# Editing a minibinder against a Dictyoglomus phosphoesterase

The starting design is an 88-residue minibinder that lays two helices against the loops of its target, a phosphoesterase from Dictyoglomus.

Target sequence: MVKIGVISDTHLPSRFPYLPQVIVEKLQGVNLIIHAGDWEDIFFLPELQRIAEVVGVHGNMDNFEVKRVLPAKRIITVENVKIGITHGSGAPWGIKERVRNVFEGETLNAIVFGHTHKAVIEWENNILFFNPGSPTDKFFTDKNTIGYLYVDKDKIWGEIVPIEI

Starting design: SHPRPPNMNADAFEVVTRTFNDYEADDNGLMPKKEAVDHALYAIEILKLSSRITRKQVEDIMALAEGDKMDMETWLTLMDKAFVIVNQ

Backbone model:
């Protein structure tokens, strides 16, 4: 079984000048970290890499350095599960259709996205739509959260965990 | 960088500014006028102020924009007009 830590919309250093320790603590023991975009700056990537391998995409609010070193979307395979990763764009409504359209023609088991800062775990047409929310946002999230995805062969499921920041 | 309009506090200014920047604004930094009402109502909802203004009042305000798209300066100006109502 593979345990994946999932974060998005960290907005550092604008929210905090450092990677909050609670995020580091919650990510201990994961086999893989996904960051679904809106890092703002890349400075904390090495801190995440000391925990596990990091798969990242950039978002619309990312600075030049993030956009230079990370792609707009990715597809990864974990055991027998295919995961699409993209930040998302546009209005906070209708986001599932827009992120699905990014991967039009692809066969995926899950799509990990961000952008809205609102946590989502939803199954639609045998695809898991997963947004971890934002661990650092003040306004657009109901709670500060991180996500976990679990992969066991061809099965994937997720959870959203609130954090005290 | 745009100065904070007089009828927005710091929290309102952050939410309103991020609504424009996050939910875009096309490649030229312009928001379609036809979407502005829904974005304005969303920002007001995020601030928990939806009871203070009606959709029609927001529609009338956004109709003041010239053309079919608006820049950040116009967006902030029109949202400040909305906050005159919200703050009453």
């Amino acid at each position: 079984m593979v345990k994946i830590g999932v974060i998005s919309d960290t907005h550092l250093p604008s929210r905090f000048p450092y990677l909050p320790q609670v995020i580091v603590e919650k990510l201990q023991g994961v086999n893989l970290i996904i960051h679904a975009g809106d890092w703002e700056d890349i400075f904390f990537l090495p801190e995440l890499q000391r925990i596990a391998e990091v798969v990242g995409v950039h978002g619309n609010m990312d600075n030049f350095e993030v956009k230079r070193v990370l792609p707009a979307k990715r597809i990864i395979t974990v055991e027998n599960v295919k995961i699409g990763i993209t930040h998302g764009s546009g209005a906070p409504w209708g986001i599932k259709e827009r992120v699905r359209n990014v991967f039009e023609g692809e066969t995926l088991n899950a799509i990990v996205f961000g952008h809205t800062h609102k946590a989502v775990i939803e199954w639609e047409n045998n695809i898991l739509f997963f947004n971890p929310g934002s661990p650092t946002d003040k306004f657009f999230t109901d709670k500060n959260t991180i996500g976990y995805l679990y992969v066991d062969k061809d099965k994937i499921w997720g959870e959203i965990v609130p954090i005290e920041i | 960088s745009h100065p904070r309009p007089p009828n927005m506090n710091a929290d309102a200014f952050e939410v309103v500014t991020r609504t424009f920047n996050d939910y875009e604004a096309d490649d030229n930094g312009l928001m379609p006028k036809k979407e502005a009402v829904d974005h304005a109502l969303y920002a007001i909802e995020i601030l928990k102020l939806s009871s203070r203004i009606t959709r029609k009042q927001v529609e009338d305000i956004m109709a003041l924009a010239e053309g079919d798209k608006m820049d950040m300066e116009t967006w902030l100006t029109l949202m400040d007009k909305a906050f005159v109502i919200v703050n009453q």

On the binder's first helix, Asp11, Glu14 and Arg18 form salt bridges with target Lys138, Arg15 and Asp137, respectively. Binder Asn21 and Asp22 meet target Asn60 and Met61, while the second helix rests against target Trp93, Phe139 and Phe140. Nothing here is measured: all structures and binding outcomes are computed predictions.

Each design is compared with the reference, the best design so far, which is initially the starting design.

## 1. V15N

Q: For binding to the target, is V15N an upgrade or a downgrade?

A: A large predicted downgrade, so Val15 stays. This first-helix valine sits against target Phe139 and Phe140, and with asparagine the binder cannot be placed reliably. A polar amide probably pays to shed water beside these rings without finding a hydrogen-bond partner.

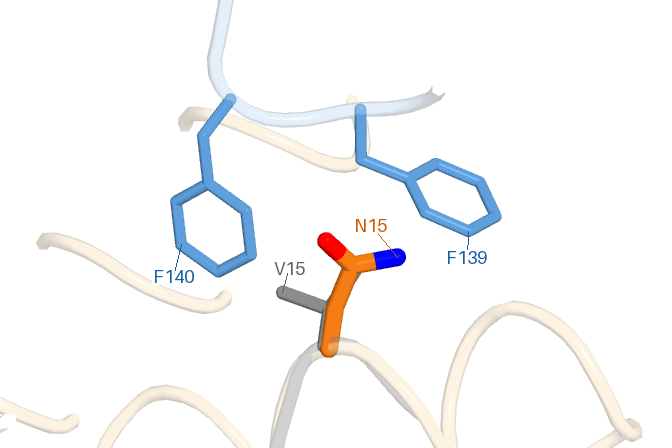
V15N, overlaid on the reference's pose beside target Phe139 and Phe140, with the old side chain gray, the new one orange and target residues blue. Only one of the repeated predictions is pictured each time, with dashes for its possible hydrogen bonds; a bond that most other predictions lack is treated as absent in the text.

## 2. R18F+Y23F+H39F

Q: If R18F+Y23F+H39F goes into the binder, is the complex more or less stable?

A: More stable, as modelled, and this becomes the reference. Binder position 18 gives up its salt bridge to target Asp137, keeps Phe140 and reaches His11, Met61 and His117. Binder Phe23 leaves target Gly90 and forms a hydrogen bond with Ala91, backbone to backbone. On the second helix, Phe39 keeps histidine's partners, target Ala91 and Trp93. Binder Asp22 loses its backbone hydrogen bond to target His115. Broader nonpolar packing may outweigh the losses, but this design cannot separate the edits.

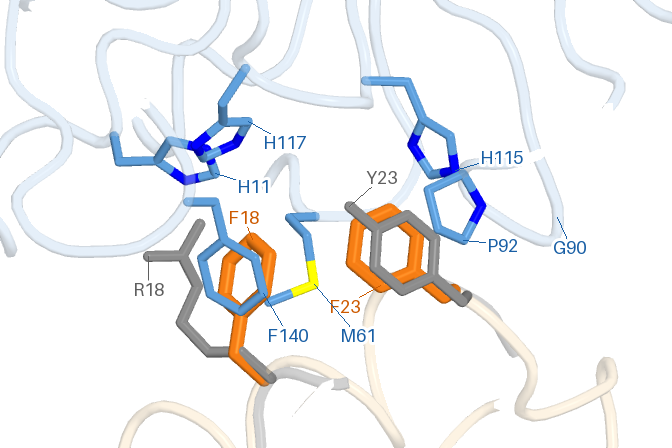
Y23F and R18F among target His11, Met61, Pro92, His115, His117 and Phe140.

## 3. E24V+Y42I+I46R

Q: Suppose the reference acquires E24V+Y42I+I46R: which way does binding move?

A: Sharply downward, by prediction, and the edits are dropped. Binder Glu24 only grazes target Gly90 and Ala91. On the second helix, however, Tyr42 lies against target Pro92, Trp93 and Phe140, and Ile46 against target Phe139 and Phe140. No dependable complex emerges after editing. Removing a ring and adding a charge could both suit this nonpolar patch poorly.

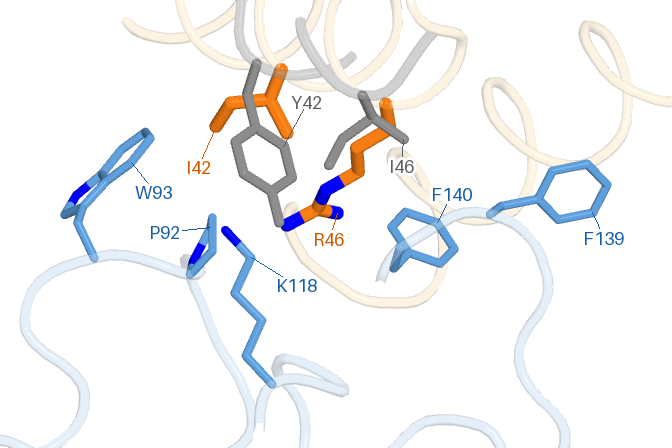
I46R and Y42I with target Pro92, Trp93, Lys118, Phe139 and Phe140.

## 4. D11R+F23K+E24S

Q: Can you tell me whether binding gets worse or better with D11R+F23K+E24S?

A: Much worse is the prediction, so the reference stands. The new placement is uncertain, leaving only the old contacts as clues. Arginine at 11 may repel target Lys138, which aspartate attracts. Lysine at 23 puts a charge where a ring nestles against target Ala91, Pro92, His115 and Phe140. Binder position 24 has little contact to lose.

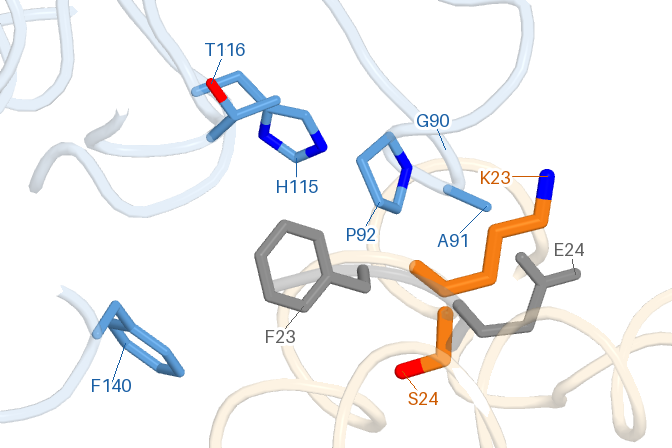
F23K and E24S near target Gly90, Ala91, Pro92, His115, Thr116 and Phe140.

## 5. D11N+F18L+F23I

Q: Is D11N+F18L+F23I an upgrade or a downgrade?

A: A steep downgrade in computed binding, and none of it is kept. Neutral Asn11 still touches target Phe139 but has no salt bridge to Lys138. Binder Leu18 retains only target Phe140, and binder Ile23 meets target Gly90 and Ala91 while losing Pro92, His115 and Phe140. These branched side chains are nonpolar, but seem to lack a ring's reach.

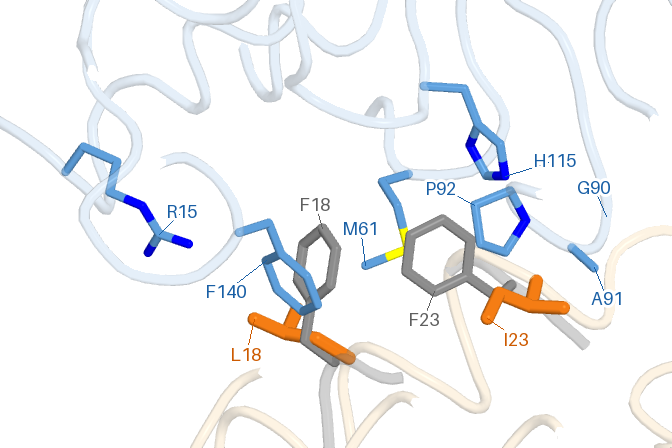
F23I and F18L beside target Met61, Gly90, Ala91, Pro92, His115 and Phe140.

## 6. D11S

Q: With D11S in the binder, is the complex more or less stable?

A: Less stable in the prediction, so Asp11 stays. Serine loses the salt bridge to target Lys138 and only brushes Phe139. This lone edit suggests that aspartate's charge, its packing or both are useful here.

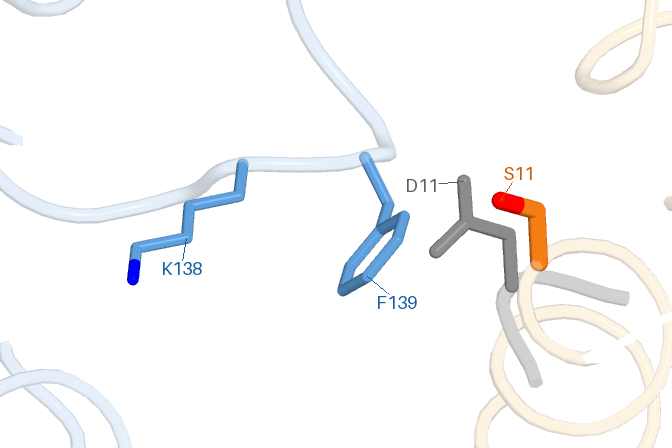
D11S beside target Lys138 and Phe139.

## 7. D22N+I46T

Q: If the reference takes on D22N+I46T, which direction does binding go?

A: Upward, as predicted here, and both edits carry forward. Binder Asp22 sits near the equally negative target Asp38. Asparagine removes that pairing, keeps the contacts with target Asn60 and Met61, and hydrogen-bonds to the backbone of target His115. Binder Thr46 rests on target Phe139 and Phe140, as isoleucine does. Relief of repulsion is a plausible cause, though neither edit is tried alone.

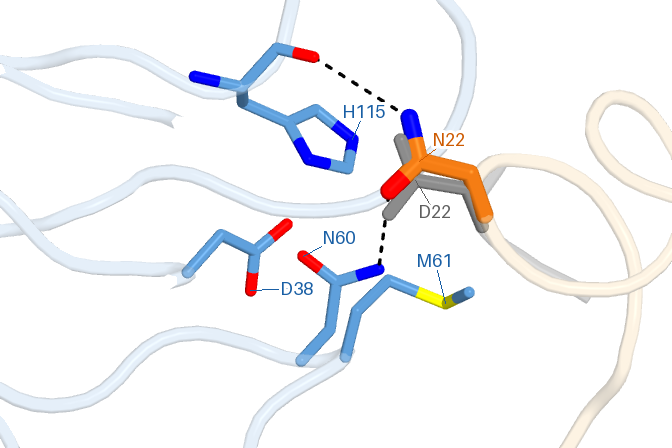
D22N among target Asp38, Asn60, Met61 and His115.

## 8. D11Q

Q: Does binding get worse or better with D11Q?

A: Far worse, as computed, and the edit is discarded. Glutamine keeps target Phe139 but loses the Lys138 bridge. Elsewhere, binder Asn21, Phe23 and Thr46 part from target Met61, Phe140 and Phe139, respectively, although binder Lys48 gains a salt bridge to target Asp142. This wider disturbance may explain why glutamine costs more than serine does on the earlier reference.

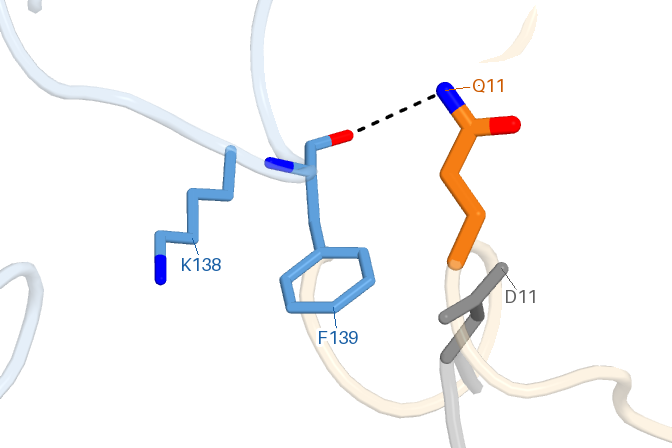
D11Q with target Lys138 and Phe139.

## 9. F18R

Q: For binding, is F18R an upgrade or a downgrade?

A: A large modelled downgrade, so Phe18 remains. Restoring arginine recovers the salt bridge to target Asp137 and keeps Phe140, but gives up His11, Met61 and His117. This isolates one position from design 2 and suggests that the ring's packing is worth more than the charge pair.

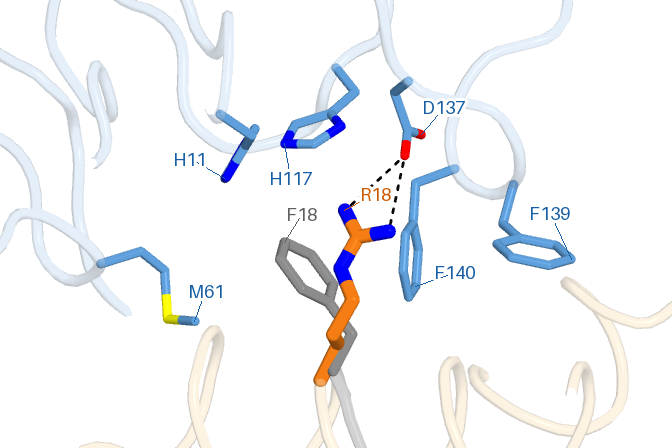
F18R among target His11, Met61, His117, Asp137, Phe139 and Phe140.

## 10. F18Y+F23M+T46W

Q: Does F18Y+F23M+T46W leave the complex more or less stable?

A: Much less stable, by prediction, and the reference holds. All three original residues touch target Phe140, and the edited binder has no trustworthy placement. Tyrosine's hydroxyl may crowd target His11, Met61 or His117, methionine lacks a flat ring, and tryptophan may be too bulky beside target Phe139. Their separate effects are unknown.

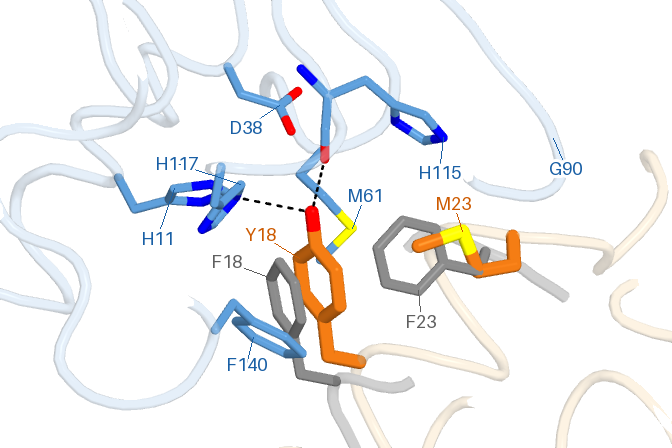
F18Y and F23M near target His11, Asp38, Met61, His115, His117 and Phe140.

## 11. F18A

Q: Suppose the reference acquires F18A: where does binding move?

A: Far downward in the model, so the edit is dropped. Alanine touches target Phe139 and Phe140 but no longer reaches His11, Met61 or His117. Binder Asp11 also loses its salt bridge, and binder Asn21 and Asn22 come away from target Met61. The ring seems to help seat the whole first helix.

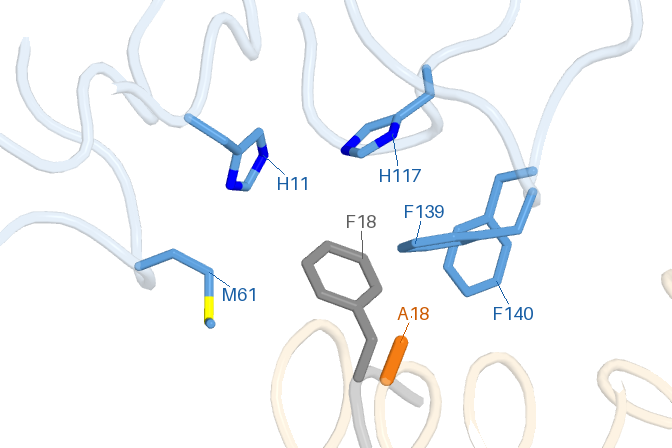
F18A with target His11, Met61, His117, Phe139 and Phe140.

## 12. E14L+T19H+F39V

Q: Can you say whether binding gets worse or better with E14L+T19H+F39V?

A: It is expected to get much worse, and nothing is kept. The binder's position is too uncertain to read new contacts. Leucine cannot reproduce binder Glu14's salt bridge to target Arg15, histidine adds polar bulk near target Phe140, and valine offers less surface than phenylalanine to target Ala91, Pro92 and Trp93. Any of these could contribute.

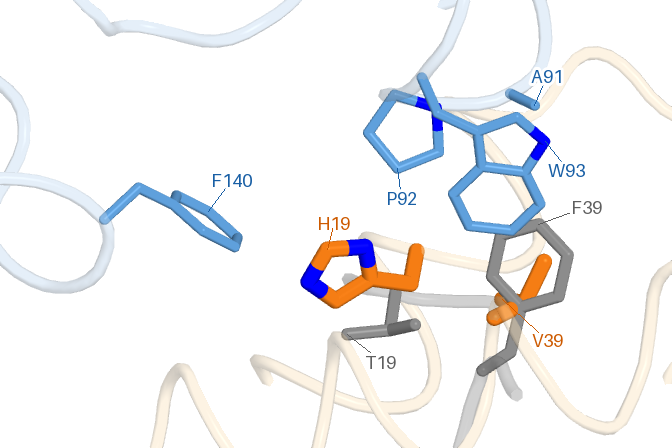
F39V and T19H beside target Ala91, Pro92, Trp93 and Phe140.

## 13. T19L

Q: Is T19L an upgrade or a downgrade?

A: Neither; predicted binding moves sideways, and Thr19 stays. This first-helix threonine just skims target Phe140, whereas leucine settles against it. The fuller contact brings no clear gain, perhaps because other binder residues already cover much of that ring.

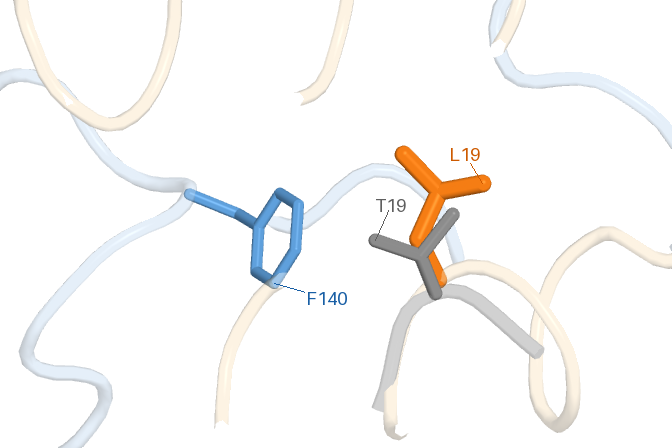
T19L next to target Phe140.

## 14. F18M+F23E+F39L

Q: If F18M+F23E+F39L enters the binder, is the complex more or less stable?

A: Far less stable, as computed, and the reference is unchanged. Binder Met18 holds only target Phe140. Binder Glu23 touches target Ala91 and hydrogen-bonds to its backbone, but loses Pro92, His115, Thr116 and Phe140. Binder Leu39 keeps target Pro92 and Trp93 without Ala91. Binder Asn22 now leans on target His115, losing its backbone hydrogen bonds and its contact with Met61. The new contacts apparently cannot make up for the lost packing.

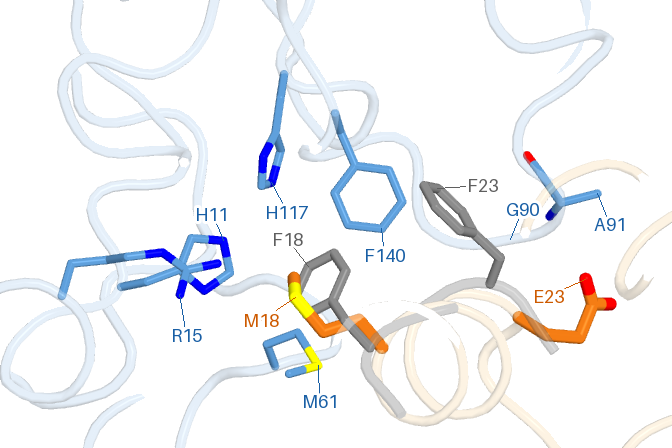
F23E and F18M among target His11, Met61, Gly90, Ala91, His117 and Phe140.

## 15. E24G

Q: If the reference picks up E24G, which way does binding move?

A: Upward, by prediction, and this becomes the reference. Neither glutamate nor glycine at this first-helix position touches the target consistently, so contacts do not explain the gain. Glycine might let the backbone beside binder Phe23 relax, but that is conjecture.

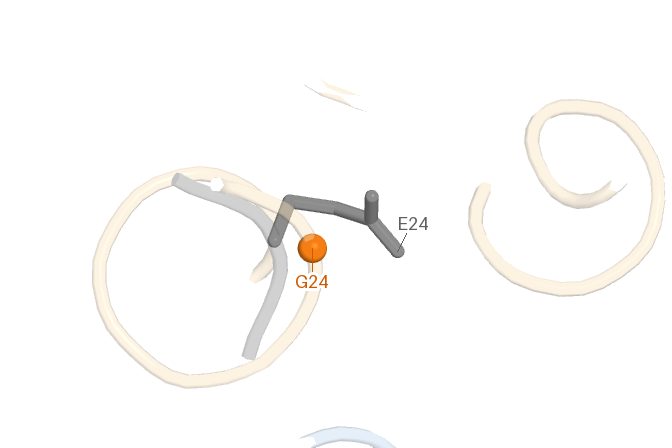
E24G, with no target residue near enough to draw.

## The resulting design

Design 15 is the overall best. It carries R18F+D22N+Y23F+E24G+H39F+I46T, has a confidently modelled interface and is predicted to bind far better than the start.

Final sequence: SHPRPPNMNADAFEVVTFTFNNFGADDNGLMPKKEAVDFALYAIETLKLSSRITRKQVEDIMALAEGDKMDMETWLTLMDKAFVIVNQ

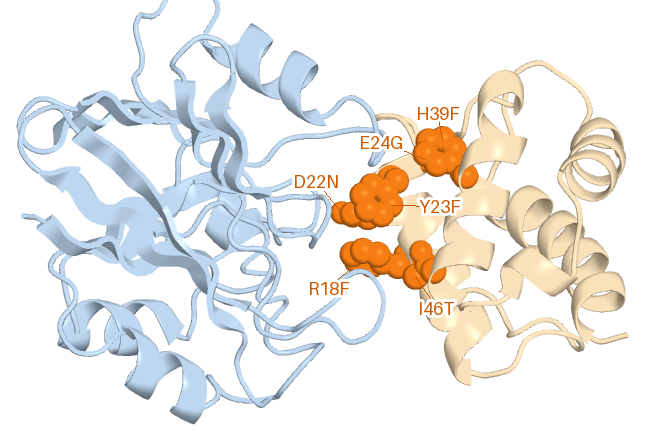
The whole final complex, with the target pale blue, the binder pale orange and side chains that differ from the start as orange spheres.

## What this target wants

The predictions favor a nonpolar, ring-rich binder face. The clearest case is Phe18, which spans target His11, Met61, His117 and Phe140, with binder Val15 beside it covering target Phe139 and Phe140. Binder Phe23, Phe39 and Tyr42 line the target's Ala91–Trp93 loop, and Thr46 meets the target's paired phenylalanines, though evidence for these positions comes only from combined edits.

Around that face, the favored design pairs binder Asp11 with target Lys138 and binder Glu14 with target Arg15, and places neutral Asn22 by target Asn60 and His115. Glycine is preferred to glutamate at 24, while 19 accepts threonine or leucine.

The predictions argue against asparagine at 15, removing the acid at 11, and trading the ring at 18 away, even for a salt bridge. More tentatively, they discourage a negative charge at 22, either charge at 23, and very bulky or positive side chains at 46.